Mutations in a minibinder against a Streptomyces RelE/ParE family toxin

The target was a RelE/ParE family toxin from a Streptomyces type II toxin-antitoxin system.

Target sequence: MSADWHWDYDPDHEHVAGGIPGHVVAEVERLASQLVDLARTGIDVSDFGNGPRPGGLRRMDAAGGWFYFLVAPRATLIIIVRIVPPFDAL

Starting binder sequence: SEEEELEEEIEFLMEEMAPPPDDDPEELIEIAEVYVSDDPYSEAQLREFARLMPELRESDDPREMLRIARRLLRFRAESIARKILRRR

Computed backbone of the complex, before any changes:
Amino acid sequence: MSADWHWDYDPDHEHVAGGIPGHVVAEVERLASQLVDLARTGIDVSDFGNGPRPGGLRRMDAAGGWFYFLVAPRATLIIIVRIVPPFDAL
Amino acid sequence: SEEEELEEEIEFLMEEMAPPPDDDPEELIEIAEVYVSDDPYSEAQLREFARLMPELRESDDPREMLRIARRLLRFRAESIARKILRRR
């Protein structure tokens, strides 16, 4: 178990979260932090959320929309790659 | 060497990220759009994305679609691999 788990955006916050309503971003970041906390306790989070196969690109509902993330266990990193806000939050 | 470390990390990420050969064509397009839409990392990548995304969307050949999607995914895998290695 590693306390080194973190989450981050790729490429960065502005590219992924820029222009997304603040309450949506806040919920995405809260969920990412929960995944990190679980991973820090030794829980395998690689299959959390939904996707076409175990591992790989995952998605999770957030604030009526969803976000996409990748779990990179070798790097102890959860990477948020895209946020899709709900249509009515625009 | 640093180049070998980068290539090894890209390979690990591509194994995690790459769609299976027999994925549904709509899923392949969705995955590629998630990774590449609106997020060019360089002008060279931007030009390559602009060239390849229409080809992916218009292709009706699953092998061609997989080849294009893997090409696009590799750009993002390289970005993430560099981020990982900078953290070491």
């Amino acid at each position: 178990m590693s306390a080194d788990w973190h989450w981050d955006y790729d490429p960065d916050h502005e590219h992924v979260a820029g222009g997304i309503p603040g309450h949506v971003v806040a919920e995405v970041e809260r969920l990412a932090s929960q995944l990190v906390d679980l991973a820090r306790t030794g829980i395998d989070v690689s299959d959390f959320g939904n996707g076409p196969r175990p591992g790989g690109l995952r998605r999770m509902d957030a604030a009526g929309g969803w976000f996409y993330f990748l779990v990179a266990p070798r790097a102890t990193l959860i990477i948020i790659v895209r946020i899709v806000p709900p249509f009515d939050a625009l | 060497s640093e180049e070998e470390e980068l290539e090894e990390e890209i390979e690990f990420l591509m194994e995690e990220m790459a769609p299976p050969p027999d994925d549904d064509p709509e899923e392949l397009i969705e995955i590629a759009e998630v990774y590449v839409s609106d997020d060019p990392y360089s002008e060279a990548q931007l030009r390559e994305f602009a060239r390849l995304m229409p080809e992916l969307r218009e292709s009706d050949d699953p092998r061609e679609m997989l080849r294009i999607a893997r090409r696009l995914l590799r750009f993002r895998a390289e970005s993430i691999a560099r981020k990982i290695l900078r953290r070491r």

All structures and binding outcomes described here were computed rather than measured.

The first design, E9S in helix 1 of the binder, left predicted binding unchanged. The glutamate had formed a salt bridge with target R74, whereas the serine found no lasting partner. Binder E15 paired with R74 instead, so a nearby acid may have made up for the loss. The starting sequence remained the running best.

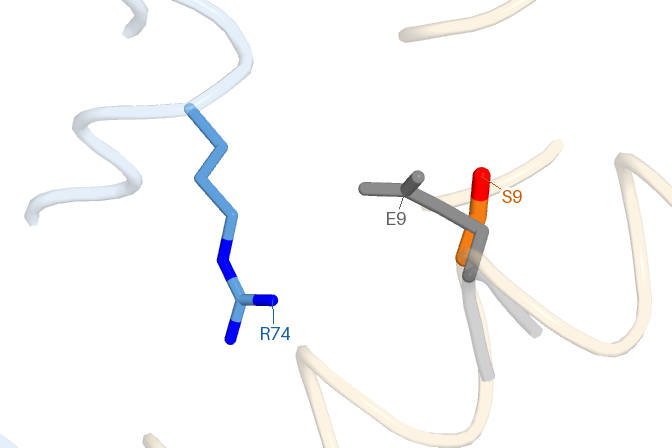
E9S beside target R74, with the old side chain in gray, the new one in orange and the target in blue. Each close-up shows one of several predicted models, with close polar atoms joined by dashes; the text counts only contacts that most of the models share.

F12E, a turn along the same helix, was predicted to be neutral. The phenylalanine had rested against target R74. The glutamate kept that packing and added a salt bridge and a backbone hydrogen bond to it, while binder E16 also paired with R74 and binder R87 hydrogen-bonded to target H6. These extra polar contacts brought no advantage, perhaps because they only repaid the cost of shedding water.

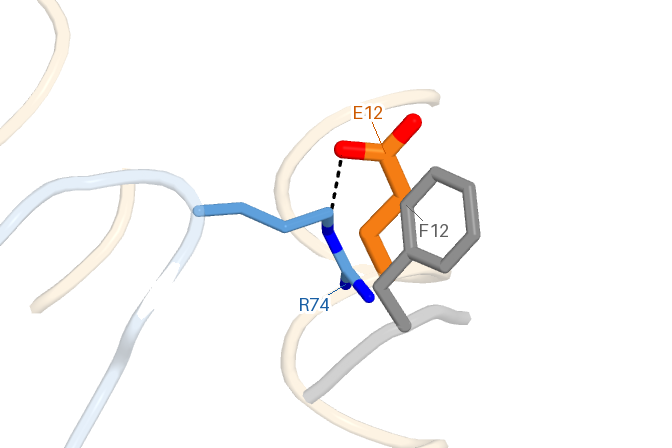
F12E shown with target R74.

With K83R in helix 4, the design ranked worse. The lysine had made a salt bridge with target D8, lain against D10 and donated hydrogen bonds to the target backbone at Y9 and P11. With arginine, the binder could not be placed reliably. Since the charge was conserved, the likely problem was fitting a broad, flat guanidinium where a compact ammonium group had sat.

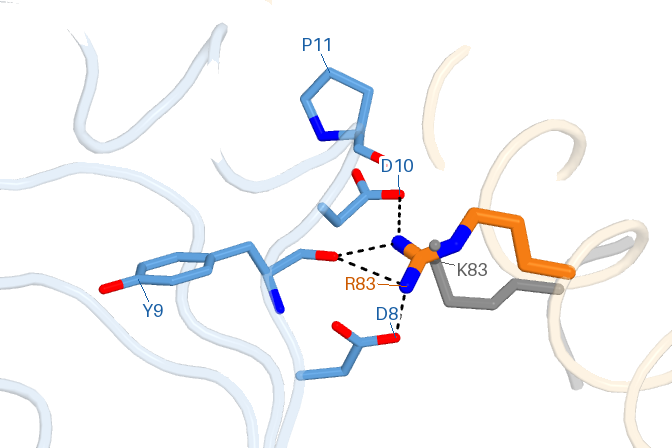
K83R with target D8, Y9, D10 and P11.

E16M in helix 1 was predicted to weaken binding. The glutamate had only grazed target G55, G56, L70 and V71, and the methionine design gave no trustworthy arrangement of the complex. Such faint starting contacts did not explain the result.

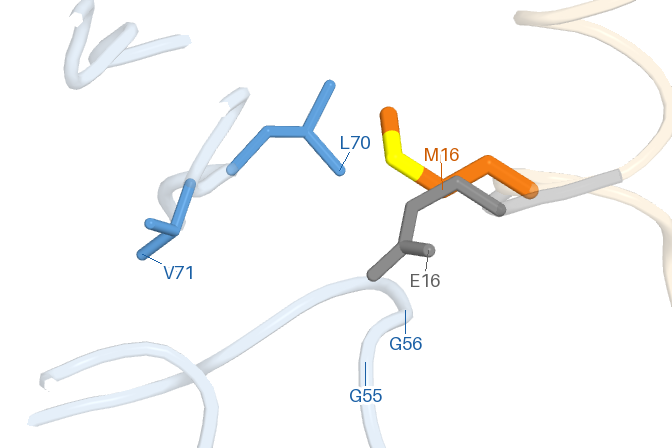
E16M near target G55, G56, L70 and V71.

The modelled interface deteriorated sharply with V34S in helix 2. The valine had nestled against target L57, Y68 and R82, and with serine the binder's position became uncertain. A small hydroxyl-bearing side chain was probably a poor cover for this largely nonpolar patch.

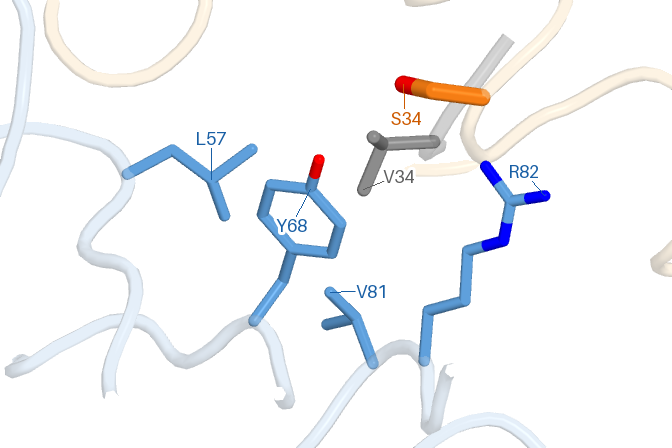
V34S among target L57, Y68, V81 and R82.

R76L in helix 4 reduced predicted binding. The arginine had both formed a salt bridge with target D10 and packed against target V81. Leucine could offer nonpolar surface but nothing to a carboxylate, which may be why the model no longer settled on a convincing binding mode.

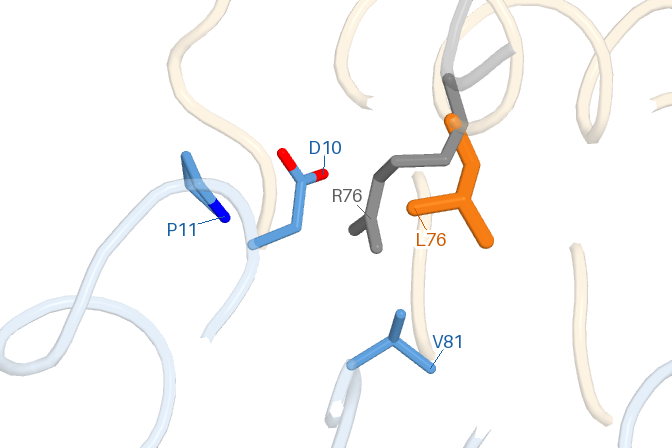
R76L with target D10, P11 and V81.

A44E in helix 3 ranked about level with the running best. Neither alanine nor glutamate was in sustained contact with the target, which fitted the lack of effect. A hydrogen bond appeared elsewhere, between binder R87 and target H6, without evident benefit.

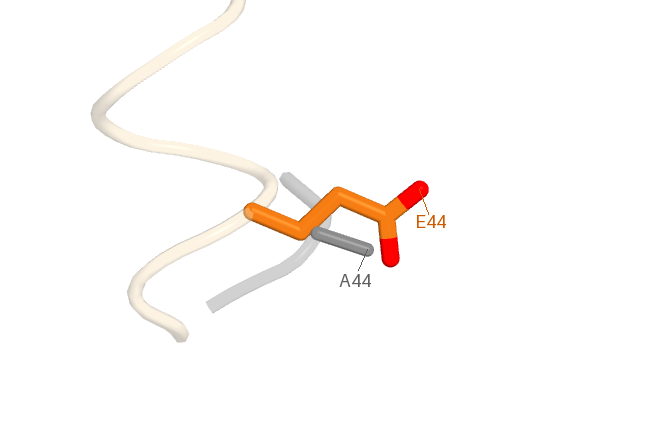
A44E, with no target residue near enough to be drawn.

Predicted binding was unchanged by Y41R, in the loop between helices 2 and 3. The tyrosine had leaned on target P11, and the arginine reached both P11 and H15. Its long side chain apparently substituted for the ring without doing better. The running best was still the starting sequence.

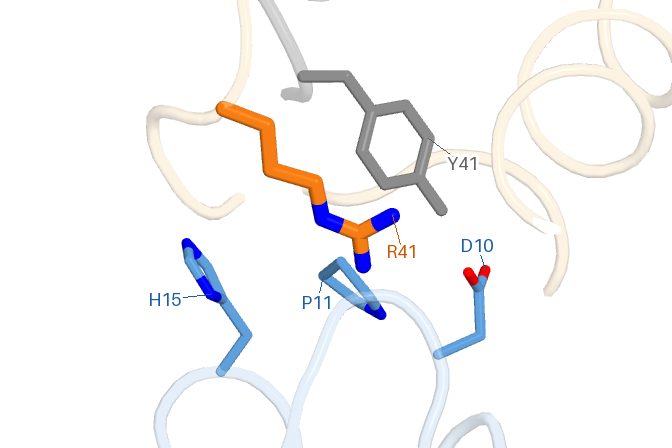
Y41R alongside target D10, P11 and H15.

D39L, in the same loop, was predicted to strengthen binding greatly and became the running best. The aspartate had packed against target H15, yet the leucine only brushed target D10 and P11. Over in helix 1, binder E16 gained packing against target A72 and P73 and a hydrogen bond to the backbone of R74. The leucine's own contacts hardly accounted for so large a gain. Removing a negative charge near target D10 may have helped, as may a small adjustment in how the binder sat.

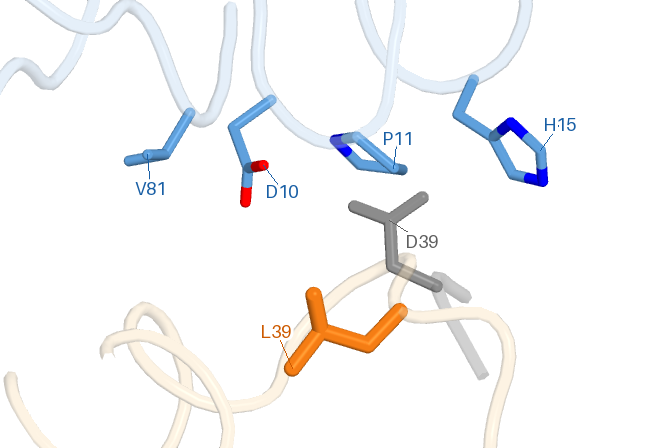
D39L with target D10, P11, H15 and V81.

Added to D39L, the neighbouring mutation D38L was predicted to be deleterious and was not kept. The aspartate had lain against target H15, and the leucine contacted target V16 instead. A nonpolar pairing might look attractive, but the result suggested that an aspartate beside the histidine was worth more.

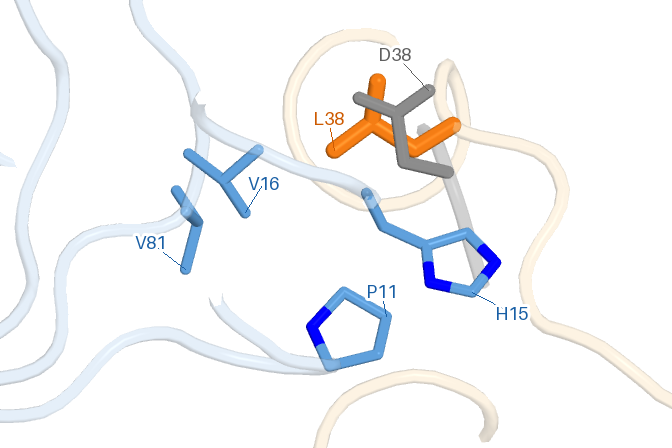
D38L near target P11, H15, V16 and V81.

D23V, in the loop between helices 1 and 2, ranked better, making D23V/D39L the running best. The aspartate had packed against target R53 and formed a salt bridge with it. The valine gave that up and sat against target P52. Binder P20 also gained contact with P52, and binder L39 settled onto target P11. Loop salt bridges exposed to water often contribute little, so covering the nonpolar proline rings was plausibly the better trade.

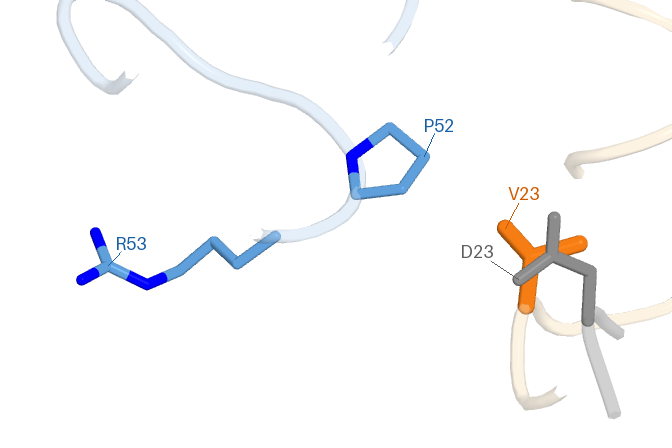
D23V beside target P52 and R53.

The modelled interface improved with I31L in helix 2, and D23V/I31L/D39L was carried forward as the running best. The isoleucine had packed against target P52 and L57, while the leucine merely skimmed P52. Around it, binder Y35 regained contact with target L57, and binder E9 recovered its salt bridge with target R74. Binder E16 exchanged its contacts with target A72, P73 and R74 for a backbone hydrogen bond to R53. Because the mutated residue itself touched less, the benefit was probably indirect, perhaps arising from leucine's greater helix propensity or a better seating of its neighbours.

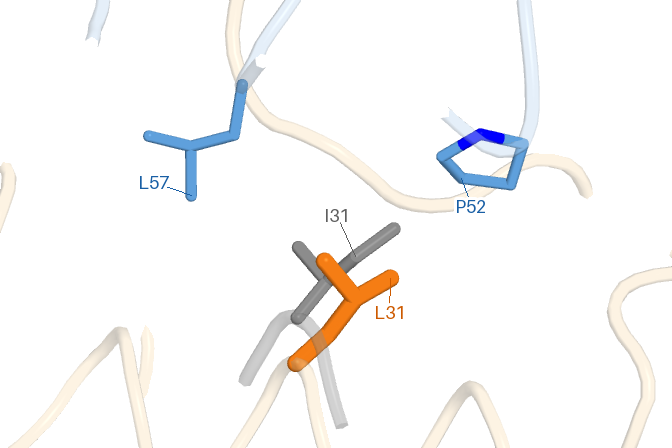
I31L with target P52 and L57.

R76Y ranked far worse than this running best. The arginine had held target D10 through a salt bridge and a hydrogen bond to its backbone, while resting on target V81. In the tyrosine design the binder docked differently, with the new side chain against target G56 and hydrogen-bonded to the backbone of L57. Those contacts belonged to another binding mode, suggesting that the arginine had helped to fix the original one.

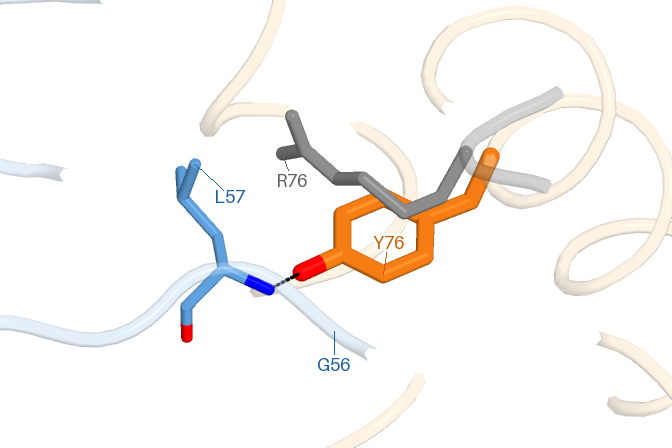
R76Y with target G56 and L57, the old binder superimposed on the new pose.

E16M, this time on the D23V/I31L/D39L background, was predicted to be neutral and was not retained. The backbone hydrogen bond to target R53 survived, as a main-chain interaction can. The methionine added packing against target L70, but binder Y35 lost its contact with target L57, and the two changes may have cancelled. The same mutation had ranked worse in the starting sequence, so its effect appeared to depend on context.

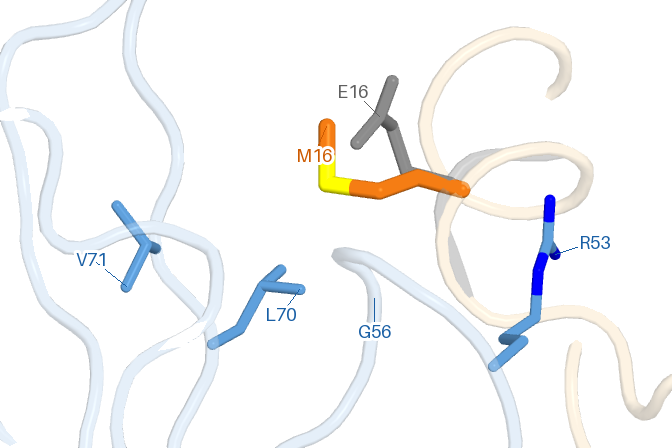
E16M with target R53, G56, L70 and V71.

E33Q in helix 2 made no appreciable difference to predicted binding, and the running best stood. The glutamate had been at the very edge of contact with target R82, and the glutamine made no persistent contact at all. Binder Y35 again slipped off target L57. The negative charge here seemed to contribute little, despite the nearby arginine.

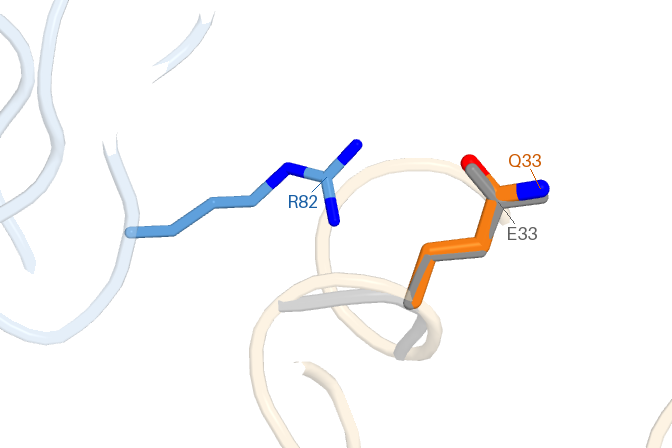
E33Q near target R82.

Predicted binding was reduced by D38Y. In the running best, the aspartate lay against target H15 and V16. The tyrosine kept both and extended to target P11 and R82, and binder V23 renewed a contact with target P52 that had lapsed. However, binder L39 came away from target P11 and binder P40 from target H15. The bulky ring seemed to gain its contacts at its neighbours' expense, besides removing the charge.

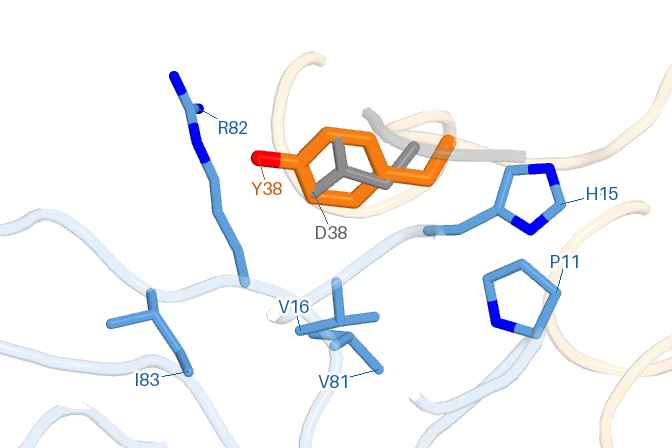
D38Y among target P11, H15, V16, V81, R82 and I83.

R76Q was predicted to be strongly deleterious. The glutamine still hydrogen-bonded to target D10, but lacked the arginine's salt bridge and its packing against target V81. Binder D38 also lost target H15, binder R87 lost target L77, and binder E16 switched from target R53 back to A72, P73 and R74. Taken with the leucine and tyrosine designs, this suggested that position 76 needed positive charge and reach, which neither bulk nor a neutral hydrogen bond could replace.

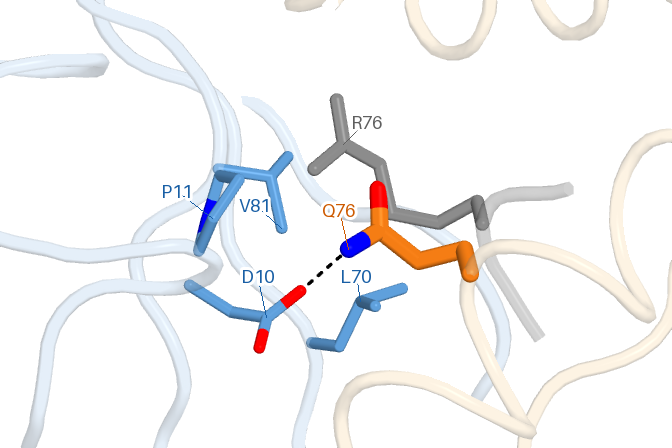
R76Q with target D10, P11, L70 and V81.

With V34L, the modelled interface deteriorated markedly. The valine in the running best packed against target Y68, and the leucine touched L57 and R82 as well. Binder P40 lost target H15, while binder E16 traded its hydrogen bond to target R53 for one between its main chain and that of target G56. The longer side chain may have wedged the two surfaces out of register. Since serine had also fared badly, the site appeared to select for both nonpolar character and valine's compact shape.

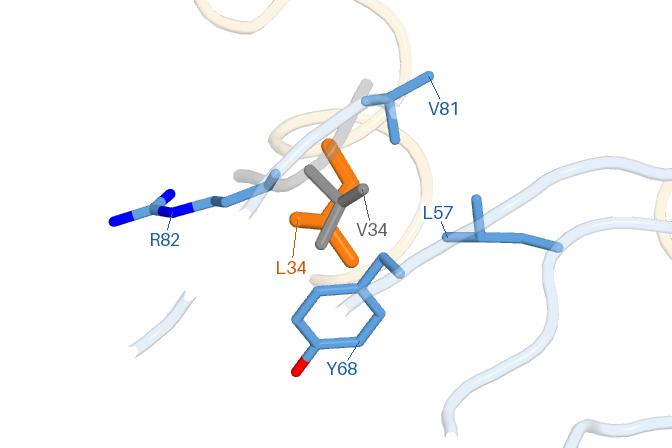
V34L among target L57, Y68, V81 and R82.

D38Q ranked worse than the running best. Where the aspartate had packed against target H15 and V16, the glutamine made only glancing contact with them and with target P11, V81 and R82. Binder R87 also parted from target L77. Aliphatic, aromatic and neutral polar replacements had thus all reduced predicted binding, pointing to a role for the short carboxylate, possibly in shaping the loop or complementing target H15 and R82.

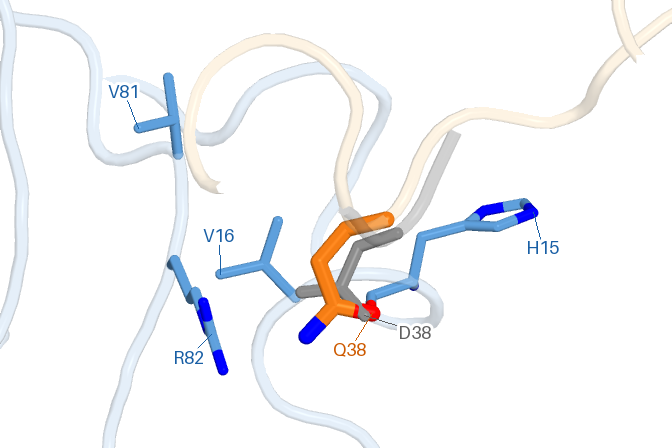
D38Q with target H15, V16, V81 and R82.

The best design overall was D23V/I31L/D39L, which ranked far better than the start and had a confidently modelled interface.

Final binder sequence: SEEEELEEEIEFLMEEMAPPPDVDPEELIELAEVYVSDLPYSEAQLREFARLMPELRESDDPREMLRIARRLLRFRAESIARKILRRR

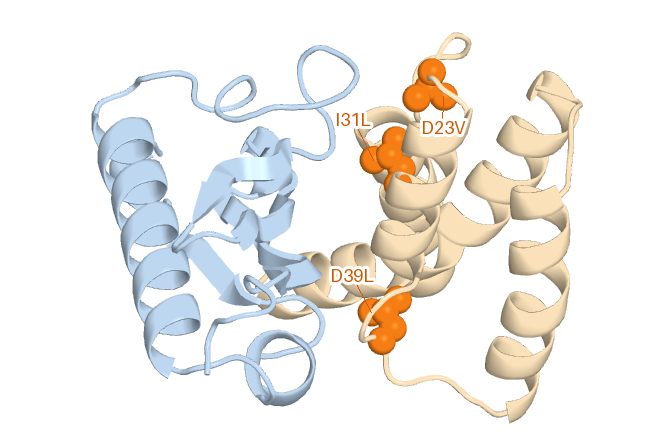
The whole final complex, with the target in pale blue, the binder in pale orange and the side chains from D23V/I31L/D39L as orange spheres.

Taken together, the predictions favored a binder that met the target's acidic D8 and D10 with specific basic residues on helix 4. Binder R76 paired with D10 while covering target V81, and binder K83 paired with D8 while bonding to the adjacent backbone. Binder S79, I80, I84 and R87 extended that face, although they were not varied. On helix 2, the preference was for a compact nonpolar valine at 34 against target Y68, and for leucine over isoleucine at 31. In the loops, hydrophobic residues ranked above aspartate at 39, beside target P11, and at 23, near target P52, whereas position 38 did best as aspartate against target H15 and V16.

The changes to avoid, on these predictions, were removing the charge at binder 76, exchanging K83 even for arginine, making 34 polar or larger, and replacing D38. Binder positions 9, 12, 33, 41 and 44 each tolerated the one substitution tried, and extra salt bridges to target R74 brought no predicted gain. A side chain that touched more of the target did not necessarily rank better, and the models seemed to favor those whose size and charge left the surrounding interface well seated.